The target is a CYTH domain-containing protein.

Target sequence: MAQEIERKFLVVDDSYKQEAYSQSRIVQGYICSARGRTVRVRIRGDKGYLTIKGASNASGMSRYEWEKEISLQEAEELMKLCEPGVIDKTRYLVKSGKHTFEIDEFYGDNEGLVVAEVELKYEDESYEKPHFIGQEVTGDVRYYNSSLMKTPFCRWETL

Starting nanobody, numbered sequentially along the chain: QVQLVESGGGLVQAGGSLRLSCAASGFTFPIYLFAWFRRAPGKEREFVAAIFERGGRTFYTDSVKGRFTISRDHAKNTVSLQMNSLRPEDTAVYYCAAAVRDGSDYDKIYEVYWGQGTRVTVSA

Backbone model:
């Protein structure tokens, strides 16, 4: 796998909604988040996905993985069984030069949070920032999905 | 069993230096980045610095740029934070964090692990 390089940003306004060429709702949670036996439910757009993963083998090079597309109705019912911290967001895609920015607007316990990302081919690759891009938060692990599931945005002030 | 253990905290006068260390063990997935956070009394935990495991690129919050340096020692399996020109405002509990990738889909889902923290007190 080639090195994946991403930059993360907050936004200063909501103009990405008018500039986006695509948007999709993403709802994601874990029925079981235990290491070595995860059961994840994800809704993306009008489709659902159920993903089950086992433990890595002794070398760490492989693990059992099973995924099935399921109906939206099935995914909605299974979502009710998820552990606390379900992620609920809309992802907007905005073109900027030869790059695509992904802007995630969060709901629920993460209400008020909007995070933009861009993936680069190498660390010093130049890219064009849309005007709605604000403070860079690359490396701030609090903005990652698994962190938000355990410590949602609404609780950051009380940590 | 994953562990992050911080050390090197203590009491220091303004203008002084401290070096924090974080020992990492028990990770079964590749680590994507290490970070330092801090929490001052009565405040939110805030980002301080990060270092990406591949490539070694670093990021710092504005208030520490030029004063703090994050570094990685692969031989000792540690990440360090060199803190120079310390100010009373740097007084906080400092936490080590490590992010690993799930590696299974396009959402770029990361799992984040936290240490227990080490206290730094900077006296005027």
């Amino acid at each position: 796998m080639a090195q994946e390089i991403e930059r993360k940003f907050l936004v200063v306004d909501d103009s990405y909604k008018q500039e986006a060429y695509s948007q999709s709702r993403i709802v994601q949670g874990y029925i079981c988040s235990a290491r070595g036996r995860t059961v994840r439910v994800r809704i993306r757009g009008d489709k659902g996905y159920l993903t089950i993963k086992g433990a890595s083998n002794a070398s760490g090079m492989s693990r059992y993985e099973w995924e099935k597309e399921i109906s939206l109705q099935e995914a909605e019912e299974l979502m009710k069984l998820c552990e606390p911290g379900v992620i609920d967001k809309t992802r907007y895609l905005v073109k900027s030069g030869k790059h695509t920015f992904e802007i995630d607007e969060f709901y629920g316990d993460n209400e008020g949070l909007v995070v933009a990302e861009v993936e680069l081919k190498y660390e010093d690759e130049s890219y064009e920032k849309p005007h709605f891009i604000g403070q860079e938060v690359t490396g701030d692990v609090r903005y990652y999905n698994s962190s938000l599931m355990k410590t949602p945005f609404c609780r950051w002030e009380t940590l | 069993q994953v562990q992050l253990v911080e050390s090197g905290g203590g009491l220091v006068q303004a203008g002084g230096s401290l070096r924090l260390s974080c020992a990492a063990s028990g990770f079964t997935f590749p680590i994507y980045l290490f970070a330092w956070f801090r929490r001052a009394p009565g405040k939110e935990r805030e980002f301080v610095a990060a270092i990406f495991e591949r490539g070694g690129r670093t990021f710092y919050t504005d208030s520490v740029k030029g004063r703090f340096t994050i570094s990685r020692d692969h031989a000792k399996n540690t990440v360090s934070l060199q803190m120079n020109s310390l100010r009373p405002e740097d007084t906080a509990v400092y936490y080590c964090a490590a992010a690993v990738r799930d590696g299974s889909d396009y959402d770029k889902i990361y799992e984040v692990y936290w240490g227990q923290g080490t206290r730094v007190t900077v006296s005027a």

All structures and effects on binding here are a prediction model's estimates, not measurements.

## Round 1: positions 59 and 111

The binder's Phe59 goes to Asp and Glu111 to Gln. Phe59, in CDR2, rests against target Arg7, Glu136 and Thr138; Glu111, in CDR3, grazes target Ser146 and Lys150.

The modelled interaction gets weaker, so the starting design remains the parent, the best so far. The variant cannot be placed reliably. Asp may cover too little surface and repel target Glu136, though either swap could be responsible.

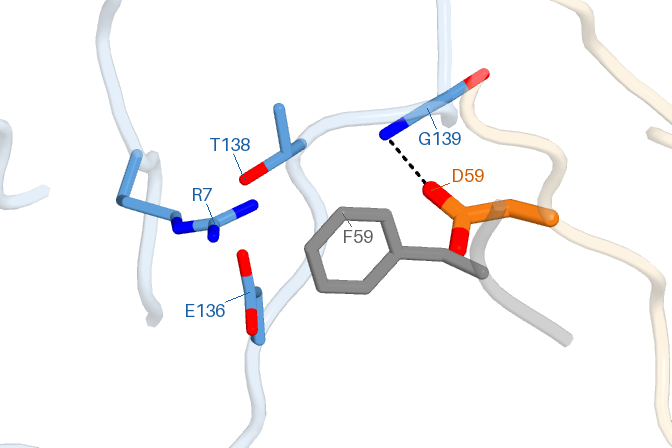
Phe59 to Asp near target Arg7, Glu136 and Thr138, with the old side chain gray, the new one orange and target residues blue. Each close-up shows one of several predicted models, with close polar atoms joined by dashes; the text follows the consensus of the predictions, so the two can differ.

## Round 2: positions 57 and 59

CDR2 takes Arg57 to Lys and Phe59 to His. Arg57 leans on target Glu123, close to the like charge of target Arg7, which Phe59 also touches.

Computed binding goes down, and the parent stays. The new contacts are uncertain. Lys keeps the positive charge, while the smaller, more polar His may replace the phenyl ring poorly.

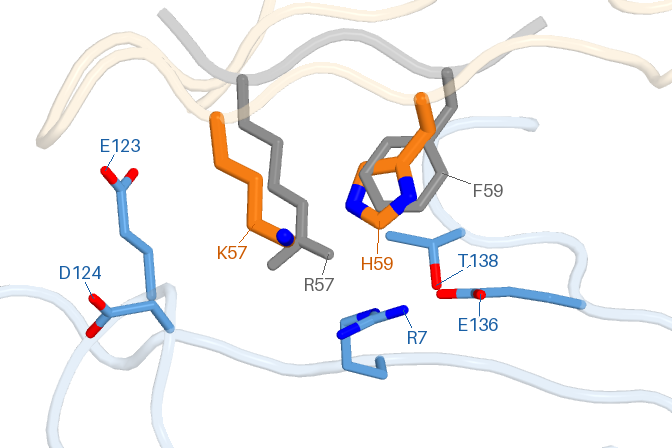
Arg57 to Lys and Phe59 to His near target Arg7, Glu123, Glu136 and Thr138.

## Round 3: positions 108 and 113

The swaps are Lys108 to Ile and Tyr113 to Asn, both in CDR3. Lys108 forms a salt bridge with target Glu119; Tyr113 lies against target Arg35 and hydrogen-bonds to it.

Predicted binding is about unchanged, and neither swap is kept. Ile108 only brushes target Tyr30 and Ser146, and Asn113 finds no lasting partner. The binder shifts, bringing Tyr32 against target Tyr144 and the Gly103 backbone into a hydrogen bond with target Ser56, which may offset the losses.

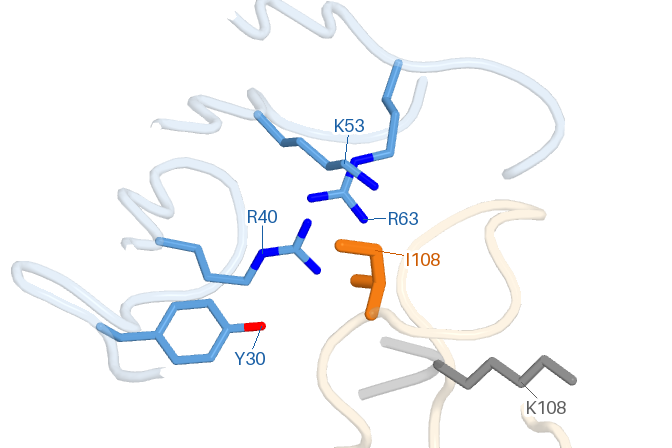
Lys108 to Ile near target Tyr30, Arg40, Lys53 and Arg63, with the old binder overlaid on the new pose.

## Round 4: positions 97 and 110

In CDR3, Ala97 goes to Tyr and Tyr110 to Val. Ala97 just reaches target Val141. Tyr110 sits against target Glu6 and Tyr144, hydrogen-bonding to Glu6 and, through its backbone, to target Ser146.

The pair is predicted to weaken binding greatly and is dropped. No dependable pose emerges. Val lacks the reach and hydroxyl of Tyr, and a large ring at 97 may crowd the loop's base.

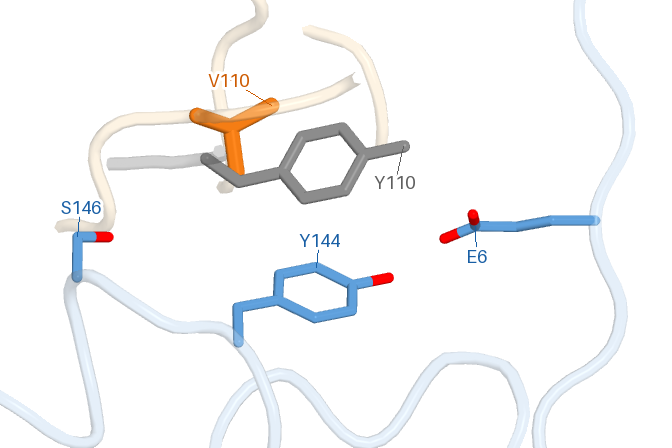
Tyr110 to Val near target Glu6, Tyr144 and Ser146, with the variant overlaid on the parent's pose.

## Round 5: positions 107 and 109

This round changes Asp107 to Glu and Ile109 to Leu in CDR3. Asp107 forms salt bridges with target Arg42 and Arg91, and Ile109 contacts target Asn145.

The modelled interaction weakens, leaving the parent in place. The variant's position is unresolved. Both swaps preserve chemical character, so length or branching probably matters at one or both sites.

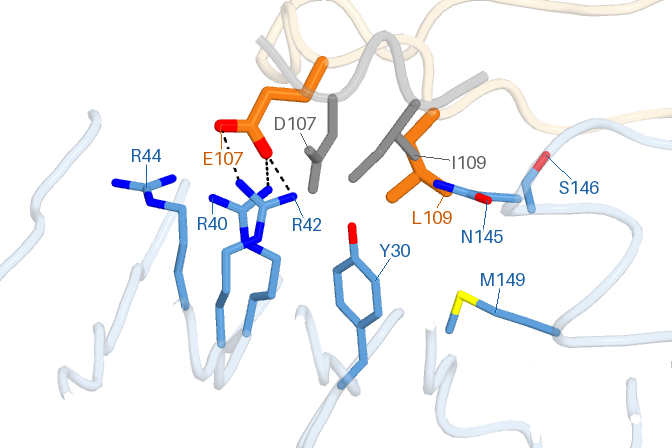
Asp107 to Glu and Ile109 to Leu near target Arg40, Arg42 and Asn145.

## Round 6: positions 53 and 104

Glu53 goes to Asp in CDR2, and Ser104 to Asp in CDR3. Glu53 has no consistent target partner, while Ser104 touches and hydrogen-bonds to target Lys53.

Computed binding holds roughly level, and the parent is retained. Asp53 stays unengaged, and Asp104 only skims Lys53. Target Arg40 trades binder Asp105 for Asp107, which lets go of target Arg91. The added charge seems to reshuffle pairings without net benefit.

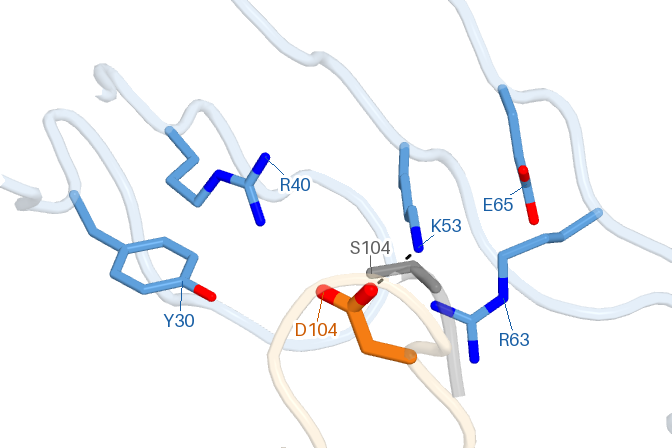
Ser104 to Asp near target Arg40, Lys53 and Arg63.

## Round 7: positions 54 and 103

The swaps are Arg54 to Lys in CDR2 and Gly103 to Ser in CDR3. Arg54 lies against target Gln3; Gly103 makes no regular contact.

Together they are predicted to weaken binding, and both are discarded. With no trustworthy pose, contacts do not explain the result. The loop may need glycine's backbone freedom.

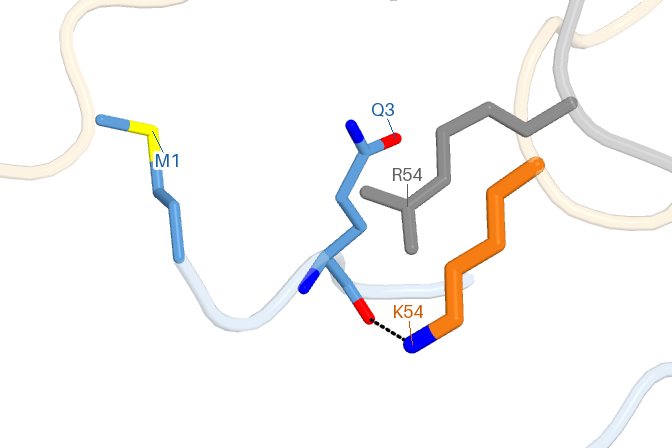
Arg54 to Lys near target Met1 and Gln3.

## Round 8: positions 32 and 33

CDR1 takes Tyr32 to Arg and Leu33 to Lys. Tyr32 lightly touches target Glu4, Glu6 and Tyr144, and Leu33 rests on target Val141.

Computed binding falls sharply, so the parent stands. The complex is too uncertain to read, but placing charges beside the hydrophobic Val141 and Tyr144 is plausibly costly.

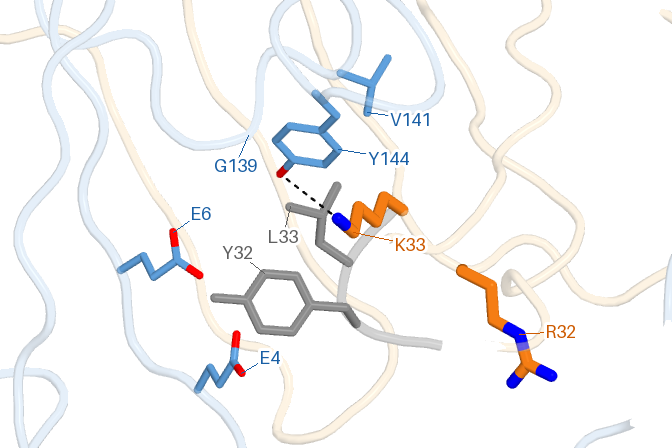
Tyr32 to Arg and Leu33 to Lys near target Glu6, Val141 and Tyr144.

## Round 9: positions 106 and 109

Tyr106 goes to Pro and Ile109 to Leu, both in CDR3. Tyr106 has no stable target contact; Ile109 meets target Asn145.

The modelled interaction gets weaker, and the swaps are set aside. No reliable placement results. Proline may distort the loop, although Leu109, shared with round 5, is also suspect.

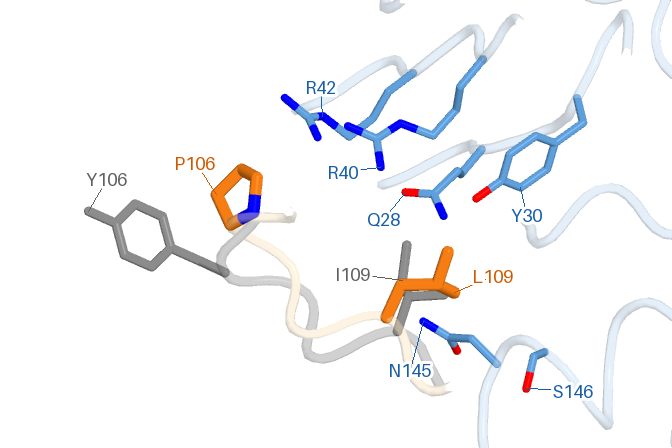
Tyr106 to Pro and Ile109 to Leu near target Tyr30, Arg40, Arg42 and Asn145.

## Round 10: positions 29 and 109

This round pairs Phe29 to Leu in CDR1 with Ile109 to Asp in CDR3. Phe29 grazes target Ser56 and Arg63, and Ile109 sits against target Asn145.

Computed binding goes up greatly, and this variant becomes the parent. Leu29 settles against Ser56 and Arg63. Asp109 hydrogen-bonds to target Tyr30 and forms a salt bridge with target Arg40, while binder Asp107 loses its bridge to target Arg42. A carboxylate probably suits this basic patch better than a hydrocarbon, but the swaps' contributions cannot be separated.

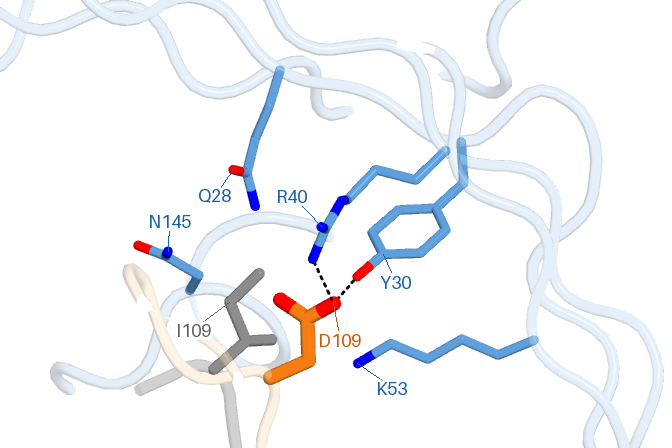
Ile109 to Asp near target Tyr30, Arg40 and Asn145.

## Round 11: positions 29 and 109

Leu29 goes back to Phe, and Asp109 to Leu. Leu29 contacts target Ser56 and Arg63, while Asp109 engages target Tyr30 and Arg40.

The modelled interaction becomes much weaker, so Leu29 and Asp109 stay. The new arrangement is uncertain, but Leu can make neither the hydrogen bond nor the salt bridge. That fits a preference for acid at 109, though Phe29 may contribute.

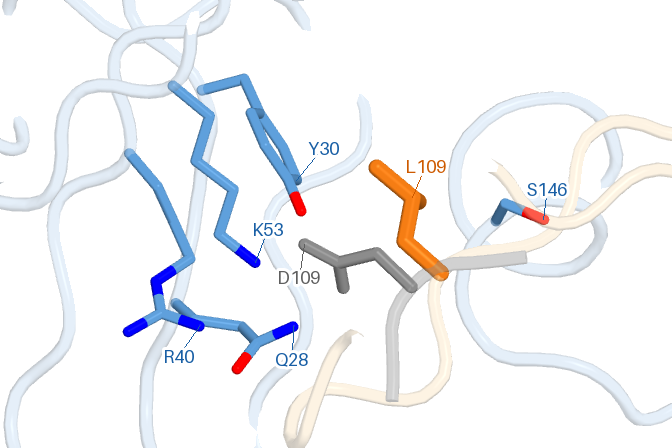
Asp109 to Leu near target Tyr30, Arg40 and Lys53.

## Round 12: positions 30 and 57

The swaps are Pro30 to Ser in CDR1 and Arg57 to Phe in CDR2. Pro30 touches target Met61; Arg57 lies on target Glu123, near target Arg7.

Computed binding hardly moves, and the parent carries on. Phe57 fits against target Ile5, Tyr122 and Glu123, but Ser30 disengages and binder Asp109 loses its hydrogen bond to target Tyr30. Gains and losses may cancel.

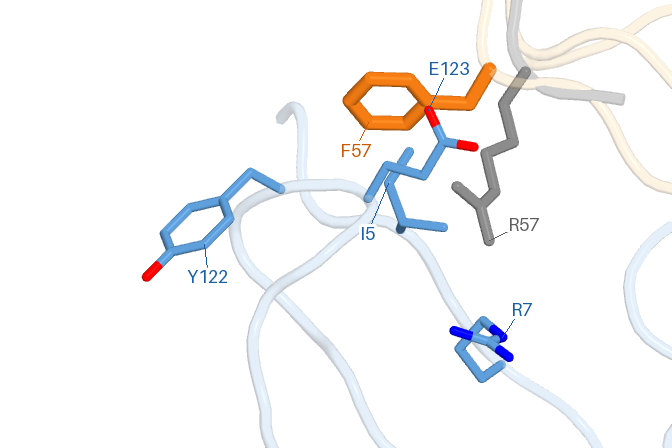
Arg57 to Phe near target Ile5, Arg7, Tyr122 and Glu123.

## Round 13: positions 55 and 107

Gly55 goes to Ile in CDR2, and Asp107 to Gln in CDR3. Gly55 brushes target Glu123. In this parent, Asp107 forms salt bridges with target Lys89 and Arg91 and hydrogen-bonds to target Asn145.

The swaps are predicted to weaken binding and are not kept. Ile55 meets target Gln3 and Ile5, but Gln107 only skims target Glu65. Binder Tyr32, Arg101 and Asp109 also lose polar contacts. Neutralizing 107 may cost more than the new packing returns, or Ile may strain CDR2.

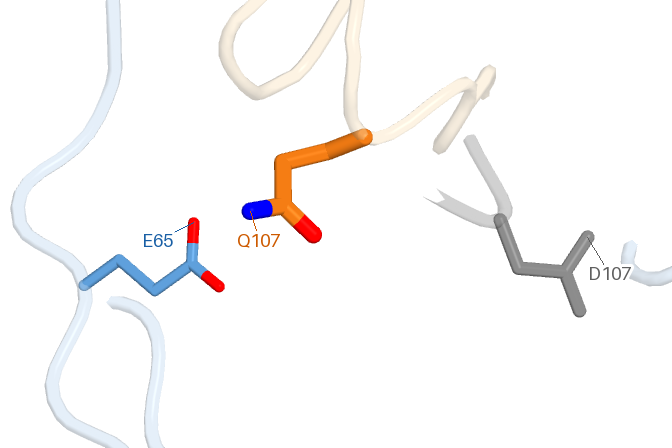
Asp107 to Gln near target Glu65, with the old binder overlaid on the new pose.

## Round 14: positions 105 and 112

CDR3 takes Asp105 to Asn and Val112 to Gln. Asp105 has no persistent partner in this parent, and Val112 rests on target Val141.

Computed binding drops steeply; the parent is unchanged. The variant has no clear pose. Polar Gln probably suits Val141 poorly, though the lost charge at 105 could also matter.

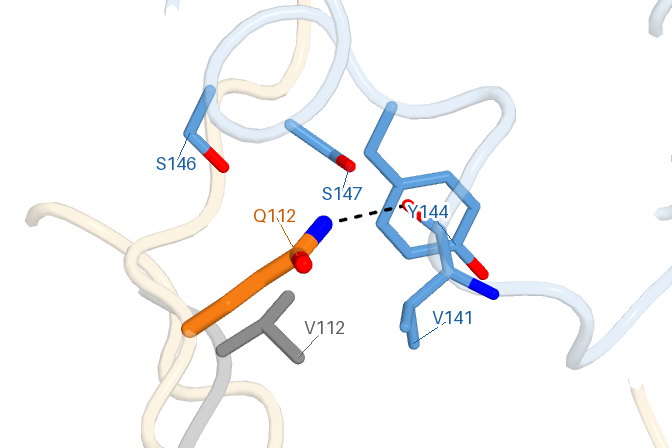
Val112 to Gln near target Val141 and Tyr144.

## Round 15: positions 57 and 113

Arg57 goes to Ser in CDR2, and Tyr113 to Trp in CDR3. Arg57 touches target Glu123 near the positive target Arg7; Tyr113 lies along target Arg35 and hydrogen-bonds to it.

The modelled interaction gets much stronger, making this the new parent. Ser57 hydrogen-bonds to Glu123 through both side chain and backbone. The binder's Gly55 and Gly56 backbones join in, and its Phe52 closes against the same glutamate. Trp113 still rests on Arg35, without the hydrogen bond.

Phe57 also removed the positive charge, with no net gain in round 12, so serine's small size and hydroxyl may be what lets CDR2 approach. Trp113 may share the credit.

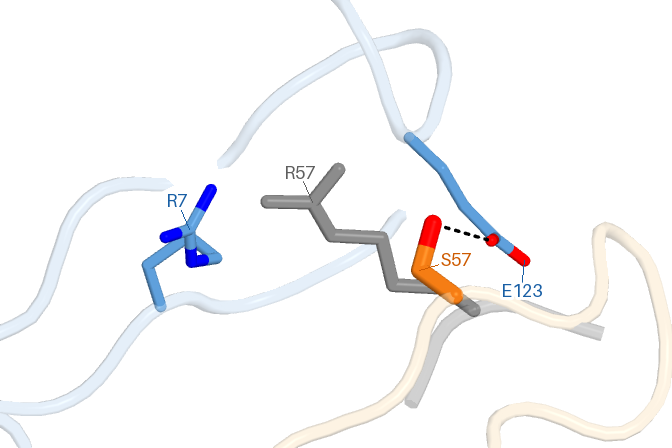
Arg57 to Ser near target Arg7 and Glu123.

## Round 16: positions 101 and 105

The swaps are Arg101 to Ser and Asp105 to Ile, in CDR3. Arg101 grazes target Gln3 and Glu4. Asp105 now forms salt bridges with target Arg40 and Lys53, close to the like-charged target Glu65.

Computed binding goes down, and the parent stays. Ser101 has no lasting contact, and Ile105 just reaches Glu65. The lost salt bridges are a likely cause, although CDR2 also gives up some contacts with target Glu123 and Met1.

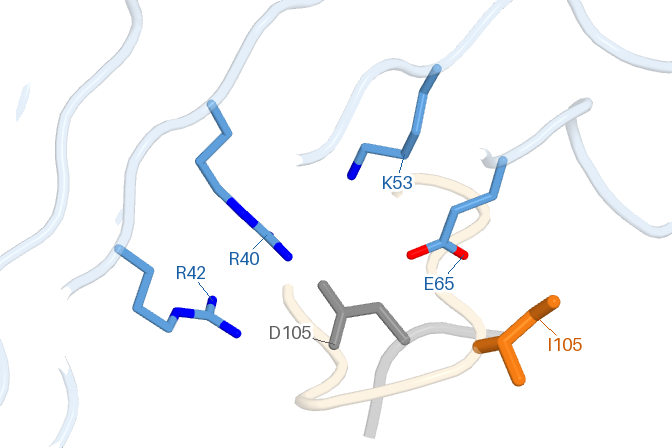
Asp105 to Ile near target Arg40, Lys53 and Glu65.

## The resulting design

The best design comes from round 15 and carries Phe29 to Leu, Arg57 to Ser, Ile109 to Asp and Tyr113 to Trp. Its interface is confidently modelled, and its predicted binding is far stronger than the starting design's.

Final sequence: QVQLVESGGGLVQAGGSLRLSCAASGFTLPIYLFAWFRRAPGKEREFVAAIFERGGSTFYTDSVKGRFTISRDHAKNTVSLQMNSLRPEDTAVYYCAAAVRDGSDYDKDYEVWWGQGTRVTVSA

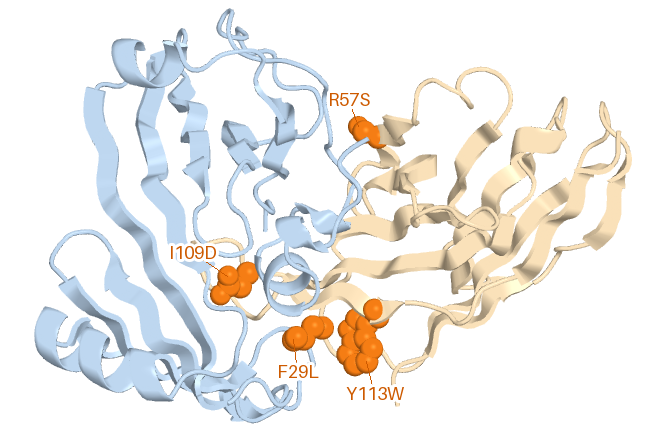
The final complex, with the target pale blue, the binder pale orange and side chains that differ from the start as orange spheres.

## What this target wants

The predictions favor an acidic CDR3 facing the target's basic patch of Arg40, Arg42, Arg44, Lys53 and Arg63. Binder Asp102, Asp105, Asp107, Asp109 and Glu111 supply that charge, while a further acid at 104 shows no evident benefit. In CDR2, they favor a small hydrogen-bonding residue at 57, with the neighboring glycine backbones gathered around target Glu123.

Nonpolar and aromatic side chains carry much of the remaining modelled interface. Binder Phe37, Phe47, Phe52, Phe59, Tyr110, Val112 and Trp114 cover the target stretch from Glu136 to Tyr144. Binder Leu29 sits by target Arg63 and Trp113 by target Arg35, though positions 108 and 113 appear to tolerate change.

Because swaps come in pairs, each single-position preference is an inference. With that caveat, the predictions argue against Leu at binder position 109, removing the acid at 105, lengthening or neutralizing Asp107, placing positive charges at 32 and 33, shrinking Tyr110 while enlarging Ala97, and making 59 or 112 polar.